A tyrosine lies on an exposed strand of the target, its backbone available for hydrogen bonding. On one side of it is a greasy patch of proline and leucine, and on the other a polar area of histidine and acidic residues. The target is an ImmA/IrrE family metallo-endopeptidase from Actinomyces, and the binder is a nanobody.

Target sequence: MRPTMDALLDNAAEQGILVHWVTRMPAGLRGAYHLATRMILLREGMPDRLAVPTLMHELEHARRGDDGHQGGAVEAHINRAVACRLVTPESYRRAEVAVGPHPGALAVELDVARWVVAAYQDMLRVR

Starting nanobody: EVQLQASGGGFVQPGGSLRLSCAASGYIGGIYVIGWFRQAPGKEREFVSAIYLFSSPITYYADSVKGRFTISRDNSKNTVYLQMNSLRAEDTATYYCAPGGLFADPYRPEDYDYWGQGTQVTVSS

Backbone model:
């Protein structure tokens, strides 16, 4: 079962992480984690299908204590972990049968952000 | 309050490399971006590179340094680095690092909070 925004916000509070909604983000980011203040910044106006995976991604950075010099391997690892919590093997298989393998069509069918599908497909390629 | 110390400058031949350091001490919770700027004699201070200090960092480069310079961070030492490769005579300048807040435009020197001492880079044959 997919986490709700309320459940994720409760999880942040349990970890002592502040979540702050902002009308604009540096570099057009959807979300960011600032280690020095232990604060997650989220862009206002995202639908939940985008806000949920964004918050999950930043919460994982917070849980890990990431300091910002990680390479793309860490980002990809976190994205795959988020994708695996939002997409099950069973739901993915049914969606792929129904609409084919293209990330855009799968994202609509699975009701997730496109990058979540891309991360799930990336996970299927990783050994 | 926070102190930023730029270091690592020196003399180098064209094509050479240097690594500059920008070390922070004191309270760092107000620092969201660190920018590198440079100033040659008789010229305005110009943008070189910047990094937002998020867990997923965002980096910026002036067109004149893209592909030659790399900005990076080591949180264990509260230090930002500028690795400068393939140096040219026009890179000769005093290099400064400066801290900025959440809403600082990384390209604009006016948006940074203050300026410390710089470190001299001289590229000469």
């Amino acid at each position: 079962m997919r986490p709700t925004m309320d459940a994720l916000l409760d999880n942040a509070a349990e970890q002592g992480i502040l979540v702050h909604w902002v009308t604009r983000m540096p570099a057009g980011l959807r979300g960011a984690y600032h280690l020095a203040t232990r604060m997650i910044l989220l862009r206002e106006g995202m639908p939940d299908r985008l806000a949920v995976p964004t918050l999950m991604h930043e919460l994982e950075h917070a849980r890990r204590g990431d300091d910002g010099h990680q390479g793309g391997a860490v980002e990809a690892h976190i994205n795959r972990a988020v994708a695996c919590r939002l997409v099950t093997p069973e739901s993915y298989r049914r969606a792929e049968v129904a609409v084919g393998p293209h990330p855009g069509a799968l994202a609509v069918e699975l009701d997730v952000a496109r990058w979540v599908v891309a991360a799930y497909q990336d996970m299927l390629r990783v050994r | 309050e926070v102190q930023l110390q730029a270091s690592g400058g020196g003399f180098v031949q064209p094509g050479g490399s240097l690594r500059l350091s920008c070390a922070a001490s004191g309270y760092i919770g107000g620092i969201y971006v660190i920018g590198w700027f440079r100033q040659a004699p008789g010229k305005e201070r110009e943008f070189v590179s910047a990094i937002y200090l998020f867990s997923s960092p965002i980096t910026y480069y002036a067109d004149s340094v893209k592909g030659r310079f790399t900005i990076s961070r080591d949180n264990s030492k509260n230090t930002v680095y500028l690795q400068m490769n393939s140096l040219r005579a026009e890179d000769t300048a005093t290099y400064y690092c400066a801290p900025g807040g959440l809403f600082a435009d990384p390209y604009r020197p006016e948006d940074y909070d203050y300026w410390g001492q710089g470190t001299q880079v001289t590229v000469s044959s």

That tyrosine is Tyr33, and it pairs backbone to backbone with Ser55 in the nanobody's CDR2 loop. Next door, the binder's Phe54 rests among target residues Pro26, Leu29, Ala32, Tyr33, His34 and Leu41. CDR1 reaches the target's His34 and Ala36, CDR3 meets Arg24, Pro26 and Leu41, and the framework touches Asp67. Numbering runs sequentially along each chain and follows no antibody scheme.

All structures and binding outcomes here are computed, and none has been tested at the bench. Each trial makes substitutions in the template, meaning the best design so far, and is judged against it.

Is Y52D+S56E a neutral change as far as binding goes? Prediction: no, it is strongly detrimental. In the template's CDR2, Tyr52 lies against the target's Pro26, and Ser56 hydrogen-bonds to its His61 and Glu75. The variant has no reliable docked structure. An aspartate is a poor partner for a proline ring, and a glutamate may be repelled by Glu75, but either could be responsible.

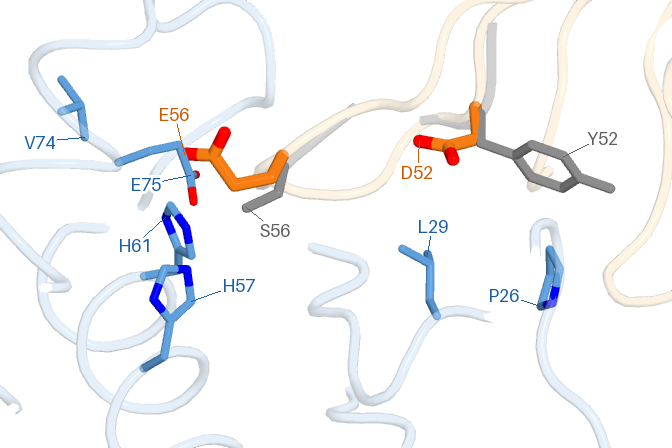
Y52D+S56E laid onto the template's pose near target Pro26, His61 and Glu75, with old side chains gray, new ones orange and target residues blue. Each close-up shows one of several predicted models, with close polar atoms joined by dashes; only those that persist from model to model count as bonds in the text.

Is binding lower or higher after F54Y+S55N? Prediction: much lower. The binder's Phe54 occupies the largely nonpolar patch, while Ser55 fits against the target's Tyr33, His61 and Asp66. With both replaced, no convincing complex emerges. The added hydroxyl may be awkward to bury, or asparagine may crowd the serine's place.

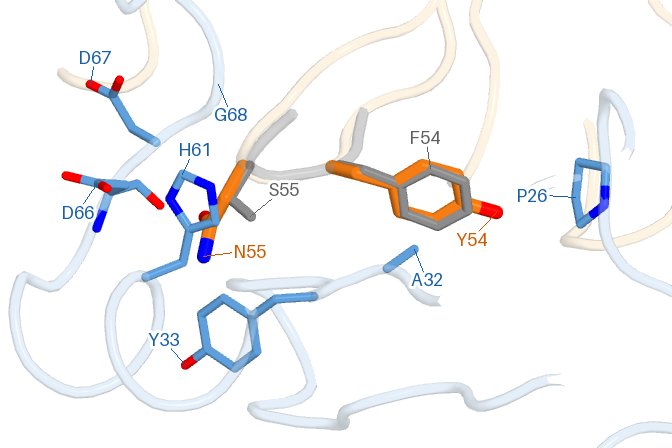
F54Y+S55N laid onto the template's pose, beside target Pro26, Tyr33, His61 and Asp66.

Would I58L be a step backward for this binder? Prediction: no, a step forward. Ile58 in CDR2 touches the target's Ala27 and Leu29. Leucine keeps Ala27 and trades Leu29 for Pro26, and the binder's Tyr32 gains contact with the target's Leu41. Moving the branch point outward seems to suit this nonpolar loop. I58L joins the template.

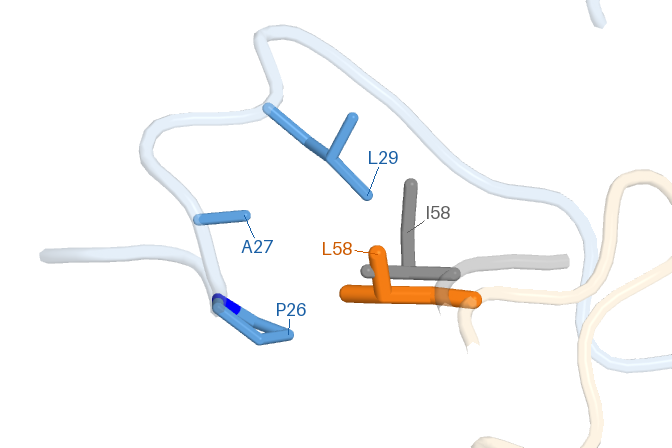
I58L with target Pro26, Ala27 and Leu29.

After Y32H+Y52W, does the binder hold the target more or less avidly? Prediction: far less avidly, it seems. Tyr32 in CDR1 covers the target's His34 and Leu41, and Tyr52 covers Pro26. Both replacements are aromatic, yet the variant finds no dependable pose. Ring size and polarity may matter, though this pair cannot show at which position.

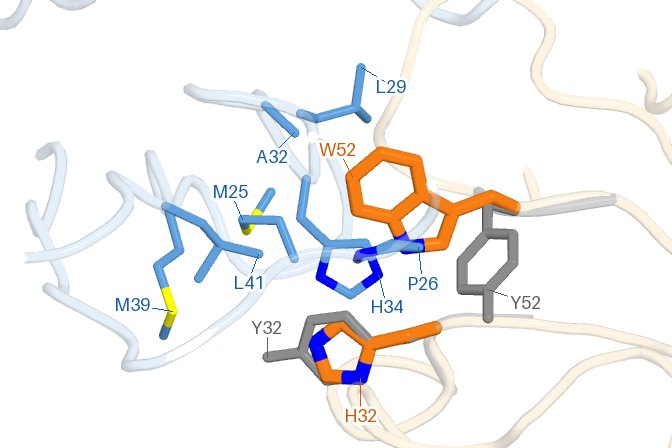
Y32H+Y52W laid onto the template's pose, near target Pro26, His34 and Leu41.

What verdict does I31Y earn for binding the target? Prediction: very unfavourable; binding drops sharply. Ile31 in CDR1 hydrogen-bonds through its backbone to the target's His34, and the tyrosine variant cannot be placed with confidence. Tyrosine has the same backbone, so the contacts do not explain this. Perhaps isoleucine helps shape the loop.

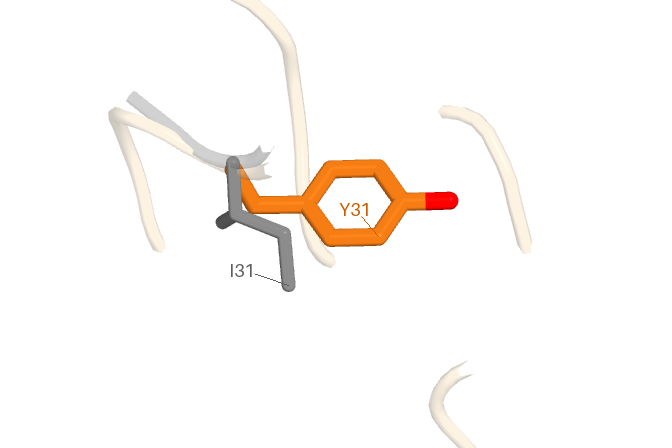
I31Y, with no target residue near enough to be drawn.

Does L53M+S56R leave binding unchanged? Prediction: no, it is beneficial. In CDR2, Leu53 only grazes the target's His34 and Leu35, and methionine stays similarly peripheral. Arg56 gives up serine's hydrogen bond to the target's His61, but forms salt bridges with Glu58 and Glu75, hydrogen-bonds to His57 and lies along Leu29. The framework's Asn75 loses its packing against the target's Asp67.

A long, positive side chain among glutamates is the likelier source of the gain, although neither substitution is tested alone. Both are carried forward.

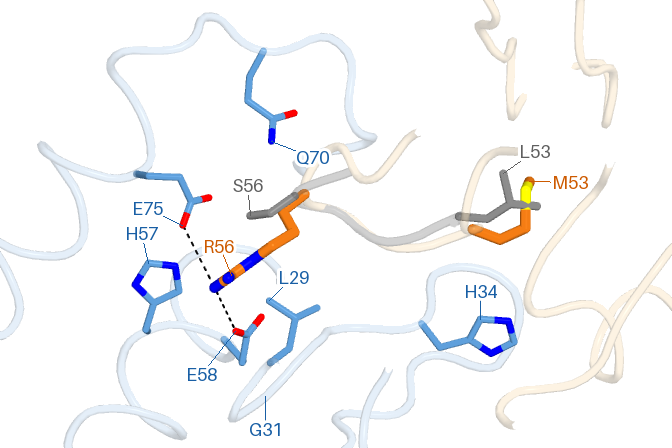
L53M+S56R with target Leu29, His34, His57, Glu58 and Glu75.

Does Y32H on its own lower or raise binding? Prediction: it lowers it greatly. The binder's Tyr32 lies against the target's His34 and Leu41, and histidine leaves no trustworthy pose. The smaller, more polar ring probably covers the leucine poorly. This substitution could account for the earlier Y32H+Y52W result, leaving the tryptophan's effect unknown.

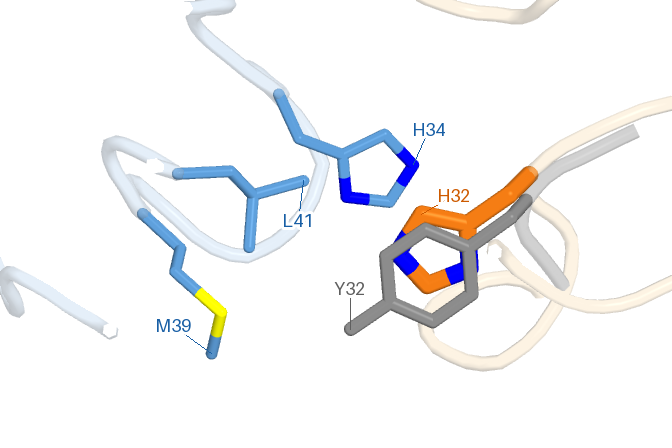
Y32H beside target His34, Met39 and Leu41.

Would Y52R set this binder back? Prediction: yes, binding worsens a great deal. Arginine still touches the target's Pro26, as tyrosine does, but the damage shows up elsewhere. The binder's Leu58 loses Pro26 and Ala27, and its Tyr32 loses Leu41. The tyrosine ring may therefore support the surrounding nonpolar contacts in a way a flexible, charged chain cannot.

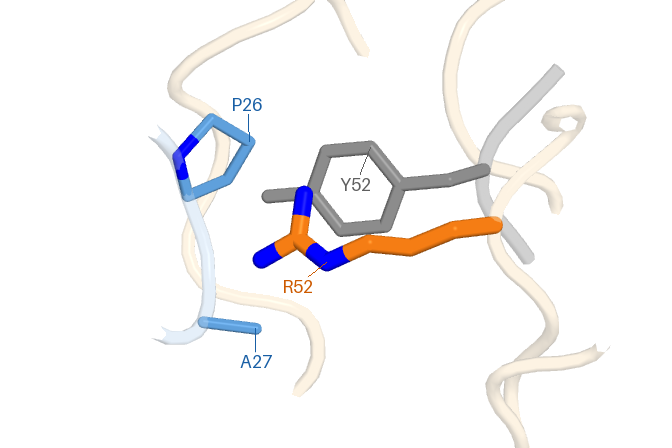
Y52R next to target Pro26 and Ala27.

With I31N+S55W, is the target bound more or less avidly? Prediction: much less avidly, it appears. The template's Ile31 bonds to the target's His34. Its Ser55 by now makes backbone hydrogen bonds to Tyr33, Gly68 and Gln70 while nestling against His61 and Asp66. No credible complex is found for the variant. Tryptophan looks too large for that space, but the asparagine could equally be the cause.

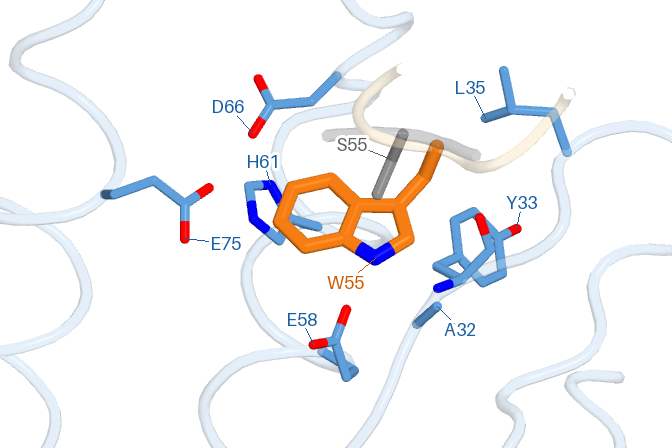
S55W laid onto the template's pose, among target Tyr33, Leu35, His61 and Asp66.

What is the verdict on S55T? Prediction: unfavourable; binding goes down. Threonine keeps the backbone pairing with the target's Tyr33 and the contacts with His61 and Asp66, and it newly reaches Leu35. However, serine's backbone hydrogen bonds to Gly68 and Gln70 disappear. The extra packing apparently does not make up for the looser hold on that target loop.

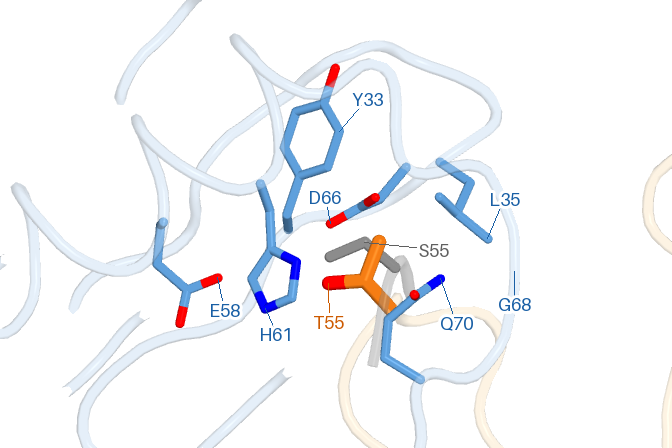
S55T with target Tyr33, Leu35, His61, Asp66, Gly68 and Gln70.

Is L58N neutral for binding? Prediction: no, it is highly detrimental. The binder's Leu58 rests on the target's Pro26 and Ala27, and with asparagine the docking becomes uncertain. The two side chains are similar in shape, which suggests that this spot needs hydrocarbon and has little to offer an amide.

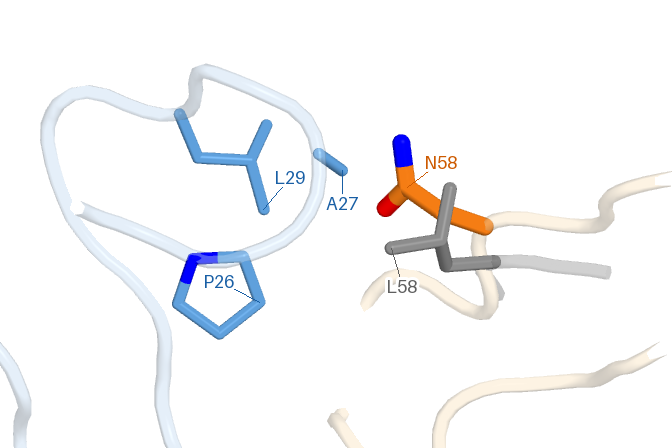
L58N near target Pro26, Ala27 and Leu29.

Is binding lower or higher with I31N alone? Prediction: far lower. As with tyrosine here, there is no reliable pose in which to look for the backbone bond to the target's His34. The contacts again give no explanation, but the poor showing of both an aromatic and a small polar residue fits a structural role for Ile31. It also means I31N+S55W says little about tryptophan.

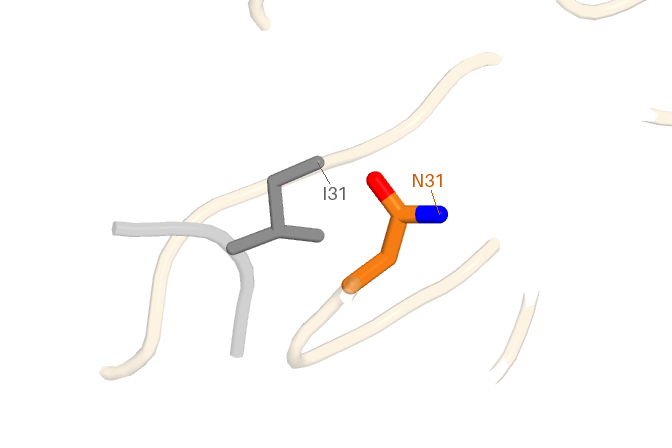
I31N, with no target residue within drawing distance.

Would Y32K+F54L be a step backward? Prediction: yes, a large one. The binder's Tyr32 and Phe54 both contact the target's His34 and Leu41, and Phe54 extends to Pro26, Leu29 and Ala32. Removing both rings leaves no well-defined complex. Lysine brings charge to a greasy surface and leucine covers less of it, though their effects cannot be separated.

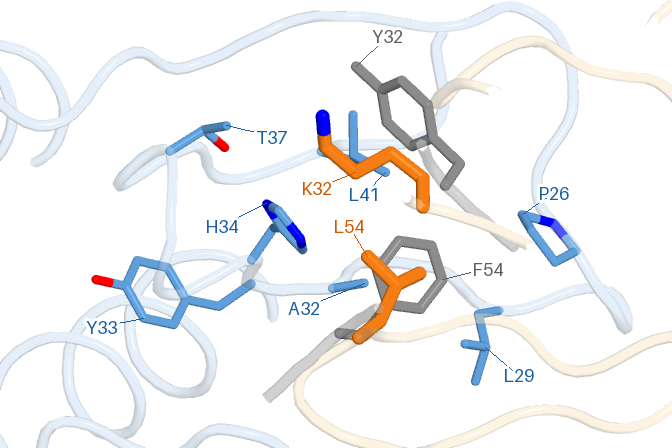
Y32K+F54L with target Pro26, Leu29, Ala32, His34 and Leu41.

After F54Y+S55Q, does the binder grip more or less avidly? Prediction: far less avidly, by the look of it. These substitutions alter both the ring on the target's nonpolar patch and the residue paired with its Tyr33, and no secure pose results. The trial echoes F54Y+S55N, but each time tyrosine comes with a larger amide at binder position 55, so the cause stays open.

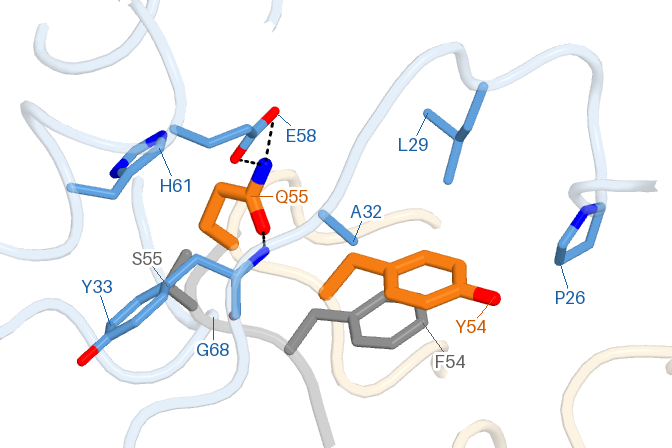
F54Y+S55Q near target Pro26, Leu29, Tyr33 and His61.

How should M53L+R56P be judged for binding? Prediction: very unfavourable; binding falls steeply. Binder position 53 remains marginal. Pro56 still touches the target's Glu75, but arginine's salt bridges and its hydrogen bond to His57 are gone.

The neighbouring Ser55 loses its packing on the target's Tyr33 and His61 and its bond to Gly68, forming hydrogen bonds to His61 and Asp66 instead, and the framework's Asn75 again packs against Asp67. Since Leu53 is present in earlier templates, proline is the stronger suspect, as it removes the charge and constrains the backbone.

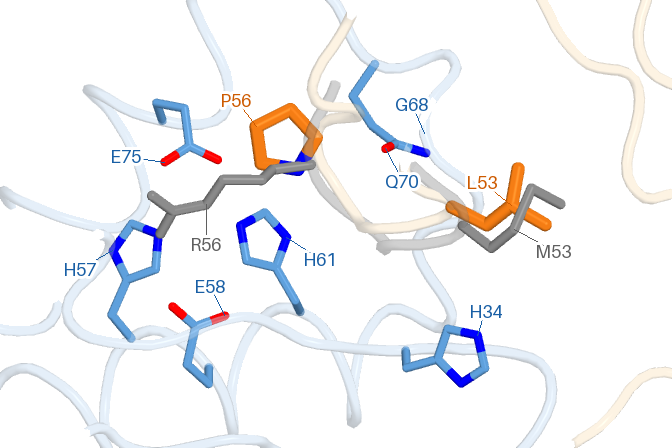
M53L+R56P with target His34, His57, Glu58, His61 and Glu75.

Is S55V+F103Q a neutral change for binding? Prediction: no, it is strongly beneficial. Val55 keeps the backbone bonds to the target's Tyr33 and Gln70, loses the one to Gly68 and adds contact with Leu35. In CDR3, Phe103 simply leans on the target's Arg24, whereas glutamine hydrogen-bonds with both its backbone and its side chain. The framework's Arg73 loses its hydrogen bond to the target's Asp67.

Valine reaches Leu35 as threonine does, but without giving up Gln70, and glutamine offers Arg24 a polar partner. Either or both may drive the gain, and both are kept.

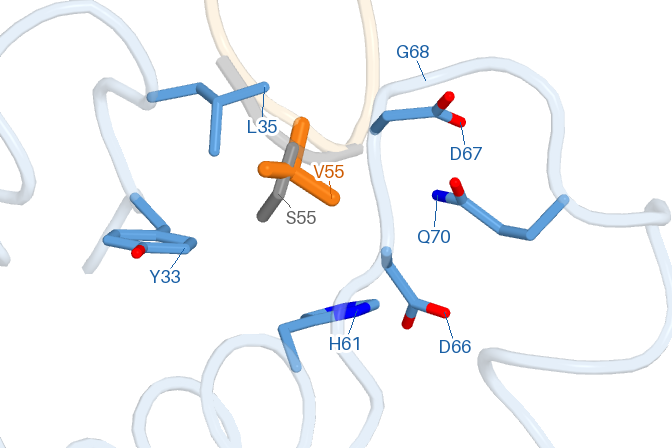
S55V among target Tyr33, Leu35, His61, Asp66 and Gln70.

The best design overall combines L53M, S55V, R56 from the S56R substitution, I58L and F103Q. It has a confidently modelled interface and is predicted to bind far better than the starting nanobody.

Final sequence: EVQLQASGGGFVQPGGSLRLSCAASGYIGGIYVIGWFRQAPGKEREFVSAIYMFVRPLTYYADSVKGRFTISRDNSKNTVYLQMNSLRAEDTATYYCAPGGLQADPYRPEDYDYWGQGTQVTVSS

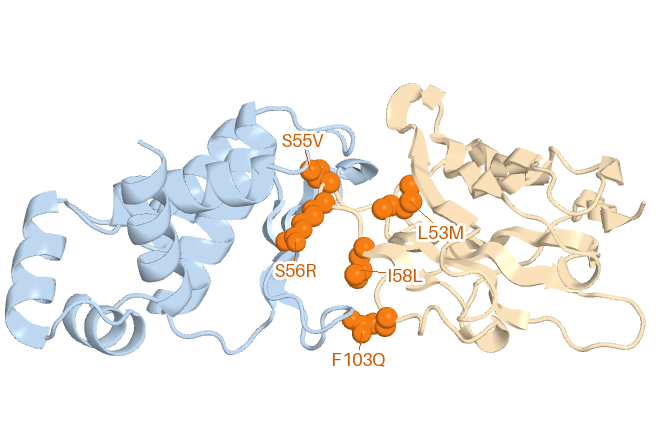
The final complex, with the target pale blue, the binder pale orange and the side chains that differ from the start as orange spheres.

For this target, the predictions favour nonpolar cover over Pro26, Ala27, His34 and Leu41. The binder supplies it with rings at Tyr32, Tyr52 and Phe54 and leucines at 58 and 102. Histidine at 32, arginine at 52 and asparagine at 58 are each costly alone, while Phe54 is only ever replaced alongside another residue. Ile31 is best kept, even though its bond to the target comes from the backbone.

On the polar side, the predictions favour a compact residue at binder position 55 that pairs with the target's Tyr33 and preserves the bond to Gln70. Serine and valine do so, and threonine does not. Position 56 appears to want a long, positive side chain, whose salt bridge to the target's Glu75 persists in the final model, and position 103 a hydrogen-bonding partner for the target's Arg24. Glutamate or proline at 56 and larger residues at 55 look worth avoiding. The preferences at 56 and 103, like those for valine and against bulk at 55, rest on paired substitutions and are correspondingly less certain.